# Residue swaps in a nanobody against antibiotic biosynthesis monooxygenase

The target was antibiotic biosynthesis monooxygenase from Sphingomonadaceae.

Target sequence: MISLMSVHTVAPGREEEYVAIQRMLWAKTWELEPETVRYEHYRATKPGQFVSILTFKDLAAFLEHQIADYHDDVAWDGLFIEHELQWIDPIPGAHTLAQSEIPPLPADIDEKRKVYADMLPSERPQWWGPILAHKEALA

Starting nanobody, numbered sequentially along its chain: QVQLQESGGGLVQPGGSLRLSCAASGSISSNDQVGWYRQAPGKQREPVAISFRDYIIAYAEPVKGRFTISRDNAQNKVYLQMNSLKPEDTAVYYCWLAPSNSNEESWGQGTQVTVSS

All structures and binding outcomes here were computed, not measured.

## Round 1: Glycine in place of Ser102

The binder received glycine in place of Ser102, a CDR3 residue whose backbone hydrogen-bonded to the target's Lys112. The variant's predicted binding underperformed that of the starting nanobody, which remained the working design. No reliable pose emerged, but glycine's flexibility may have loosened the loop that presented this backbone.

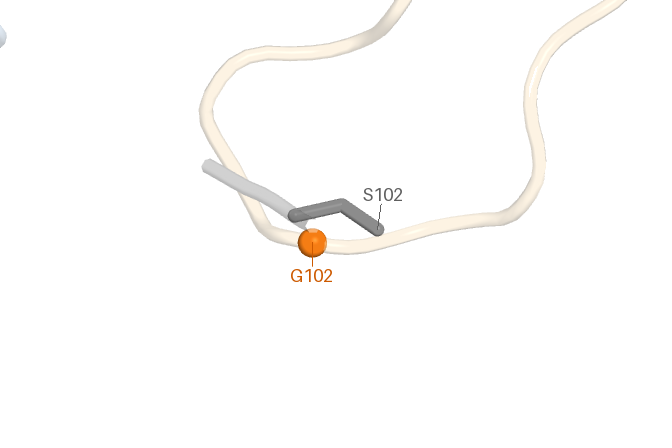
Glycine in place of Ser102, with the old side chain gray and the new residue orange; target residues, blue in close-ups, were too distant to draw. In every panel, a dashed line is a polar contact in that particular model; the text counts only contacts that most of the models share.

## Round 2: Tryptophan in place of Ile50 and Phe52

Both swaps lay in CDR2. Ile50 had rested against the target's helical Val115 and Met119, and Phe52 against those residues plus Tyr116 and Leu120. What followed was a predicted impairment of binding, and the pair was dropped. The complex could not be modelled with confidence; the larger rings may have crowded the helix.

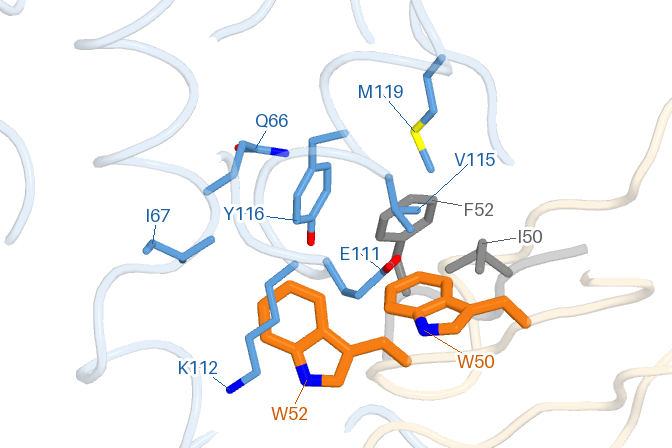
Tryptophan in place of Ile50 and Phe52, with target residues including Val115, Tyr116 and Met119.

## Round 3: Asparagine in place of Ser100, aspartate in place of Ser102

Both CDR3 serines had made backbone hydrogen bonds to the target's Lys112, and Ser100 also bonded to target Asp72. Given these swaps, the variant was expected to roughly equal the working design, which stayed unchanged.

The replacements kept those bonds, and Asn100 added one to the backbone of target Ala68, while the binder's Arg53 lost its bond to target Tyr116. Gain and loss may have cancelled.

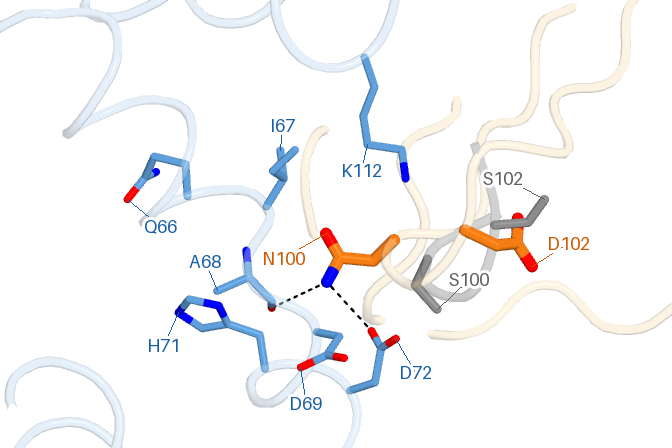
Asparagine in place of Ser100 and aspartate in place of Ser102, near target Ala68, Asp72 and Lys112.

## Round 4: Valine in place of Tyr55, histidine in place of Glu105

Tyr55 in CDR2 had nestled against the target's Trp76, Phe80 and His83, whereas Glu105 in CDR3 only grazed target Glu111. The variant was predicted to engage the target less strongly than the working design and was set aside. Its pose was uncertain. Valine was plausibly too small to cover the aromatic patch, although neither swap was tested alone.

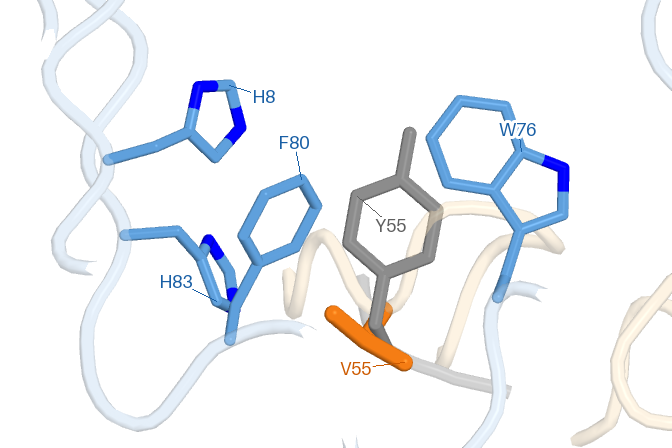
Valine in place of Tyr55, with target His8, Trp76, Phe80 and His83.

## Round 5: Histidine in place of Asn31, tyrosine in place of Trp96

Asn31 in CDR1 had touched the target's Asp72 and hydrogen-bonded to its Trp76 and Val74 backbone. Trp96 in CDR3 had covered target Glu111, Lys112 and Val115. In predicted binding, this variant underperformed the working design and was discarded. With no dependable model, either disturbed hydrogen bonding or a smaller aromatic surface could have been responsible.

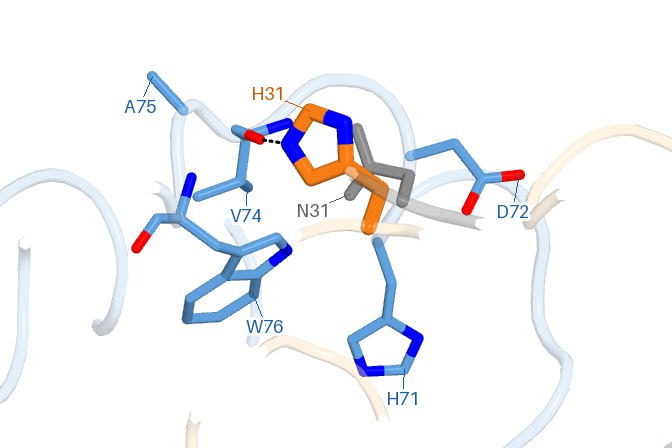
Histidine in place of Asn31, with target residues including Asp72, Val74 and Trp76.

## Round 6: Lysine in place of Arg53, glutamate in place of Trp96

Arg53 in CDR2 had lain against the target's His71 and Trp76, hydrogen-bonding to its Tyr116 and Gln66 backbone. Trp96 had covered target Glu111, Lys112 and Val115. The computed consequence was impaired binding, so neither swap was kept. No trustworthy pose was available, but glutamate may have sacrificed packing while bringing a like charge toward target Glu111.

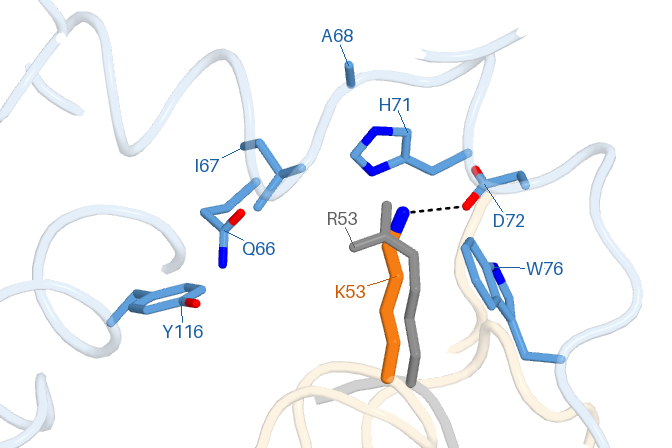
Lysine in place of Arg53, with target residues including Gln66, His71, Trp76 and Tyr116.

## Round 7: Leucine in place of Asp54

Asp54 in CDR2 had sat near another negative charge, the target's Asp77. With leucine there, the variant was expected to bind about as well as the working design and was not adopted.

Leu54 met target Trp76, but the binder's Arg53 lost contact with that ring, and its Tyr55 traded target Phe80 for Asp77. This reshuffling may have offset any relief of repulsion.

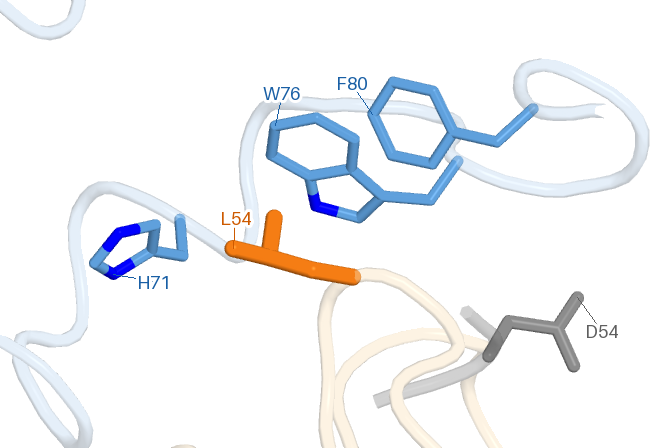
Leucine in place of Asp54, with the old binder laid onto the new pose beside target His71, Trp76 and Phe80.

## Round 8: Lysine in place of Arg53, tryptophan in place of Tyr55

In CDR2, Arg53 had reached the target's Gln66, His71, Trp76 and Tyr116, and Tyr55 the target's Trp76, Phe80 and His83. As modelled, the variant engaged the target about as strongly as the working design, which was retained.

Lys53 kept only the bond to the target's Gln66 backbone. Trp55 preserved the aromatic packing and added a backbone hydrogen bond to target His83, perhaps compensating for the missing arginine.

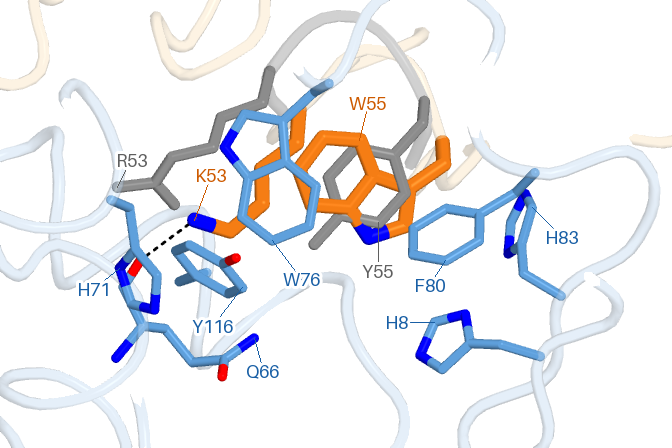
Lysine in place of Arg53 and tryptophan in place of Tyr55, near target Gln66, Trp76, Phe80 and His83.

## Round 9: Leucine in place of Ile57, lysine in place of Pro99

Ile57 in CDR2 had made no consistent contact, while the backbone of Pro99 in CDR3 bonded to target Lys112. The variant's predicted binding roughly paralleled that of the working design, and neither swap was carried forward. Its pose was too uncertain for contacts to explain this tolerance.

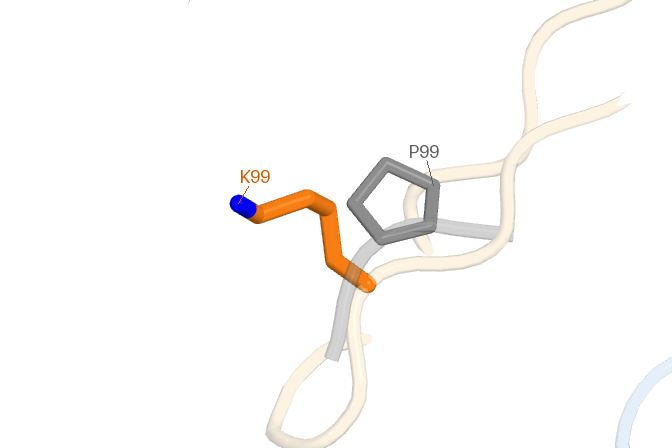
Lysine in place of Pro99, with no target residue near enough to draw.

## Round 10: Glutamate in place of Arg53

This swap reversed the charge of the binder residue that had bonded to the target's Gln66 and Tyr116 and leaned on its His71 and Trp76. Weaker predicted binding followed, so arginine stayed. Although no convincing pose resulted, glutamate could not donate hydrogen bonds as arginine did, and nearby target Asp72 may have repelled it.

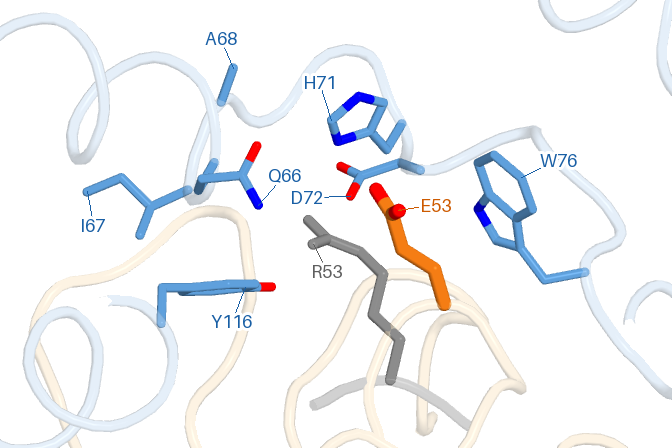
Glutamate in place of Arg53, with target residues including Gln66, Asp72 and Tyr116.

## Round 11: Isoleucine in place of Pro99, glutamate in place of Asn101

In CDR3, Pro99 had offered its backbone to target Lys112, and Asn101 had just brushed target Asp72. Given both swaps, the variant was expected to fall short of the working design and was dropped. Its placement was unresolved. Since losing the proline had been tolerated in round 9, suspicion fell on isoleucine's branched shape or on glutamate's charge near Asp72.

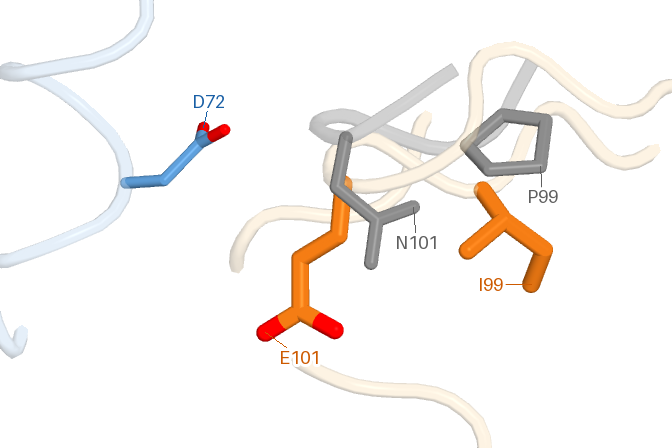
Isoleucine in place of Pro99 and glutamate in place of Asn101, with target Asp72.

## Round 12: Leucine in place of Gln33

Gln33 in CDR1 had rested on the target's Lys112 and Tyr116. The leucine variant was predicted to engage the target more strongly and became the working design.

Leu33 kept both contacts and reached target Val115, suggesting that a nonpolar side chain better suited this helix face. Elsewhere in the binder, Asn31 gained a hydrogen bond to target Asp72, and Ile57 met target Met119 as Pro47 and Ile50 lost touch with it.

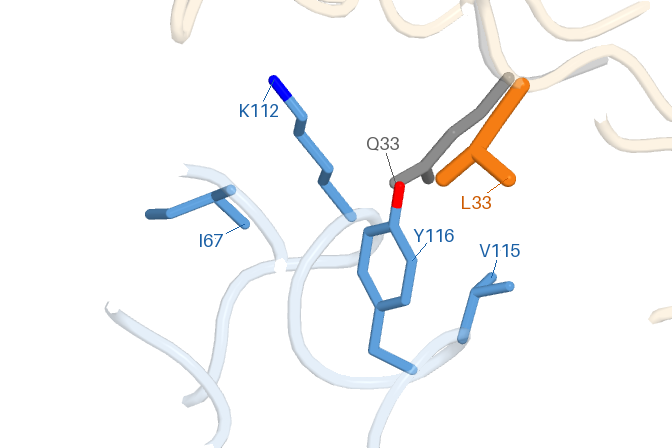
Leucine in place of Gln33, with target Ile67, Lys112, Val115 and Tyr116.

## Round 13: Tyrosine in place of Ile56, lysine in place of Asn101

In the working design, Ile56 of CDR2 had no lasting contact, and Asn101 of CDR3 only skimmed target Asp72. The variant outperformed that design in predicted binding, and both swaps were kept.

Tyr56 settled against the target's His83 and Met119, while Lys101 still scarcely reached Asp72. The binder's Phe52 regained target Val115, and its Arg53 regained the bond to target Gln66. The added ring offered a plausible explanation, though lysine's charge may also have helped.

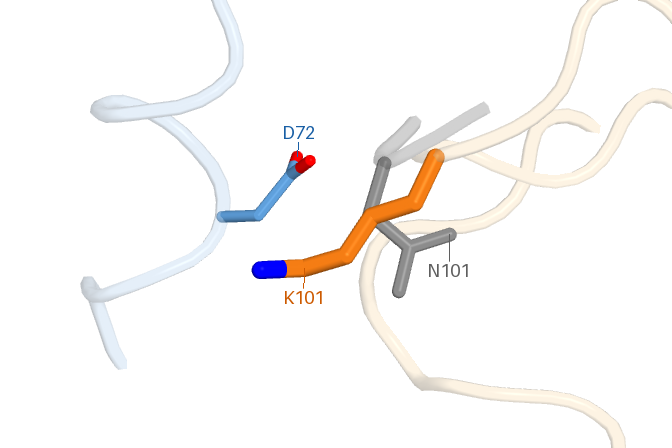
Lysine in place of Asn101, with target Asp72.

## Round 14: Tryptophan in place of Tyr56

The binder's Tyr56 had spanned target His83 and Met119. Enlarging it to tryptophan impaired predicted binding, so tyrosine stayed.

Trp56 held only Met119. Despite gains at the binder's Leu33 and Asp54, its Phe52 lost target Val115 and its Arg53 lost target Gln66 and His71. The bulkier ring may have shifted CDR2.

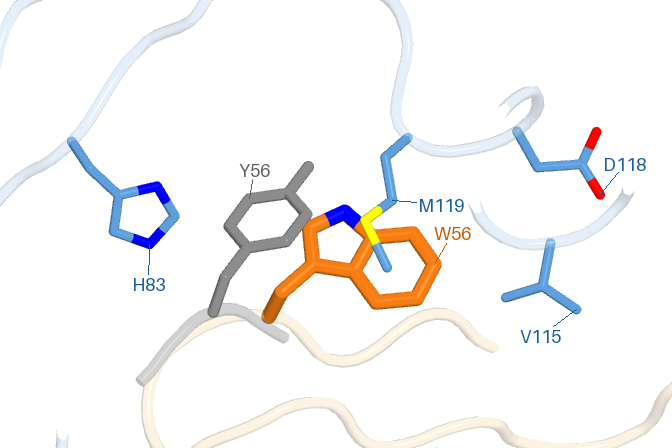
Tryptophan in place of Tyr56, with target His83, Val115, Asp118 and Met119.

## Round 15: Asparagine in place of Tyr56, lysine in place of Ser100

The binder's Tyr56 had touched target His83 and Met119, and its Ser100 had bonded to target Asp72 and Lys112. Given these swaps, the variant was expected to fall far short of the working design and was rejected. No credible pose emerged. Asparagine probably forfeited the ring's packing, and lysine may have been too long or too close to target Lys112's positive charge.

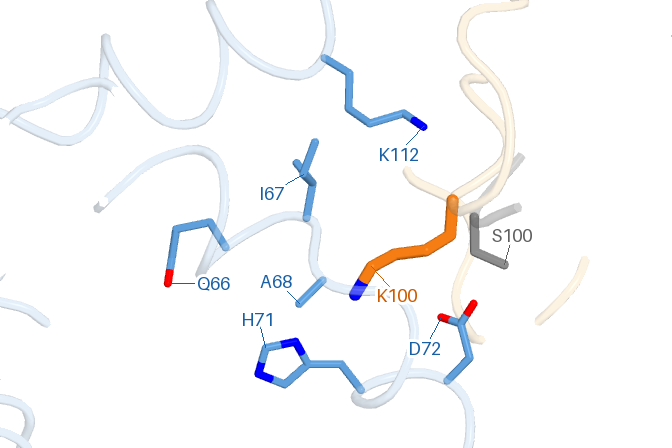
Lysine in place of Ser100, with target residues including Ala68, Asp72 and Lys112.

## Round 16: Alanine in place of Ser100, aspartate in place of Glu105

In CDR3, Ser100 had hydrogen-bonded to target Asp72 and, through its backbone, Lys112; Glu105 had hardly reached target Glu111. In the predictions, this variant engaged the target more strongly than the working design and replaced it.

Ala100 rested against Asp72, and Asp105 remained peripheral. The binder's Leu33 and Ala98 gained contact with target Lys112, and its Lys101 backbone bonded to target Asp72. The loop may have seated more snugly, though neither swap could be credited alone.

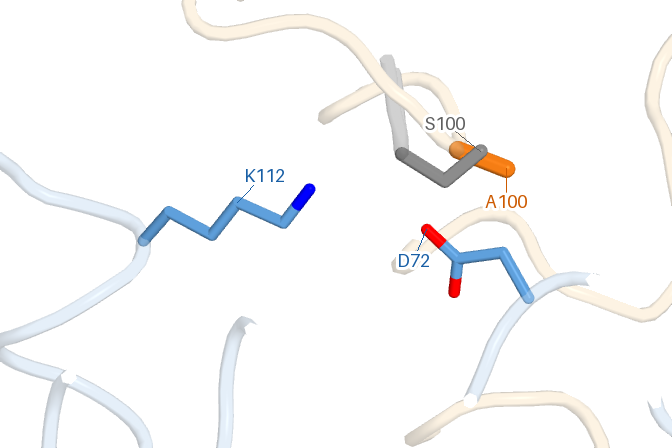
Alanine in place of Ser100, with target Asp72 and Lys112.

## Round 17: Glycine in place of Asp54, threonine in place of Ser102

The binder's Asp54 had by now come against target Asp77, and its Ser102 backbone bonded to target Lys112. The variant outperformed the working design in predicted binding, and both swaps were adopted.

Gly54 made only glancing contact with Asp77, Thr102 kept the backbone bond, and the binder's Leu33 lost target Lys112. Charge relief may have helped, but leucine had also removed that charge without benefit. Glycine's small size or a stiffening of CDR3 by threonine may therefore have mattered.

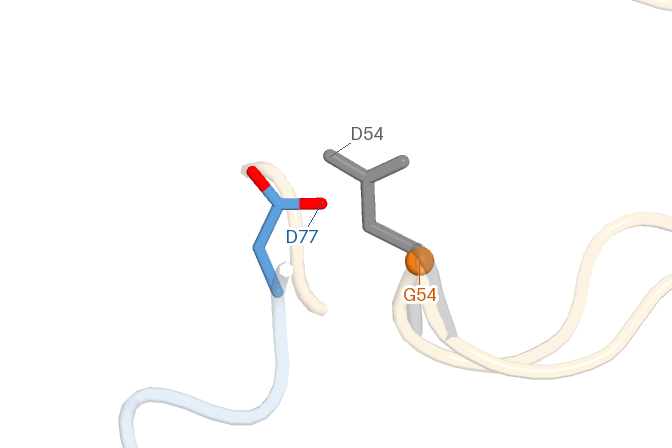
Glycine in place of Asp54, with target Asp77.

## The resulting design and what the predictions favored

The round 17 variant was the best overall, carrying Leu33, Gly54, Tyr56, Ala100, Lys101, Thr102 and Asp105. Its predicted binding was far better than the starting nanobody's, and its interface was modelled with moderate confidence.

Final sequence: QVQLQESGGGLVQPGGSLRLSCAASGSISSNDLVGWYRQAPGKQREPVAISFRGYYIAYAEPVKGRFTISRDNAQNKVYLQMNSLKPEDTAVYYCWLAPAKTNEDSWGQGTQVTVSS

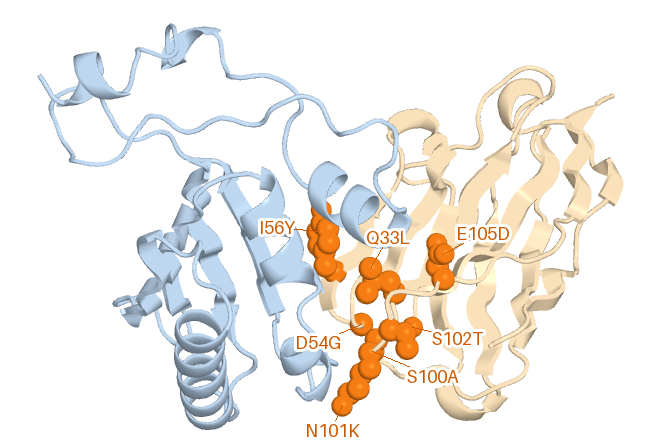
The whole final complex, with the target pale blue, the binder pale orange and side chains that differ from the start as orange spheres.

The predictions favored nonpolar and aromatic cover of the target helix from Glu111 to Met119, supplied by the binder's Leu33, Tyr37, Ile50, Phe52 and Trp96. Leu33 was the only improvement isolated by a single swap. Aromatic rings also suited the patch around target His83: tyrosine or possibly tryptophan at binder position 55, and tyrosine rather than tryptophan at 56.

Near the target's acidic residues, the favored binder offered hydrogen bonds and positive charge. Its Asn31 bonded to the target backbone, while Arg53 and Lys101 formed salt bridges with target Asp72 and Asp73, respectively. The CDR3 backbone at 99, 100 and 102 held target Lys112, with a small residue at 100 and threonine at 102. Glycine at binder position 54 left no like charge facing target Asp77.

The predictions argued against glutamate at binder position 53 and glycine at 102. Less certainly, because the swaps were paired, they disfavored tryptophans at 50 and 52, histidine at 31, smaller replacements for the rings at 55, 56 and 96, lysine at 100 and glutamate at 101.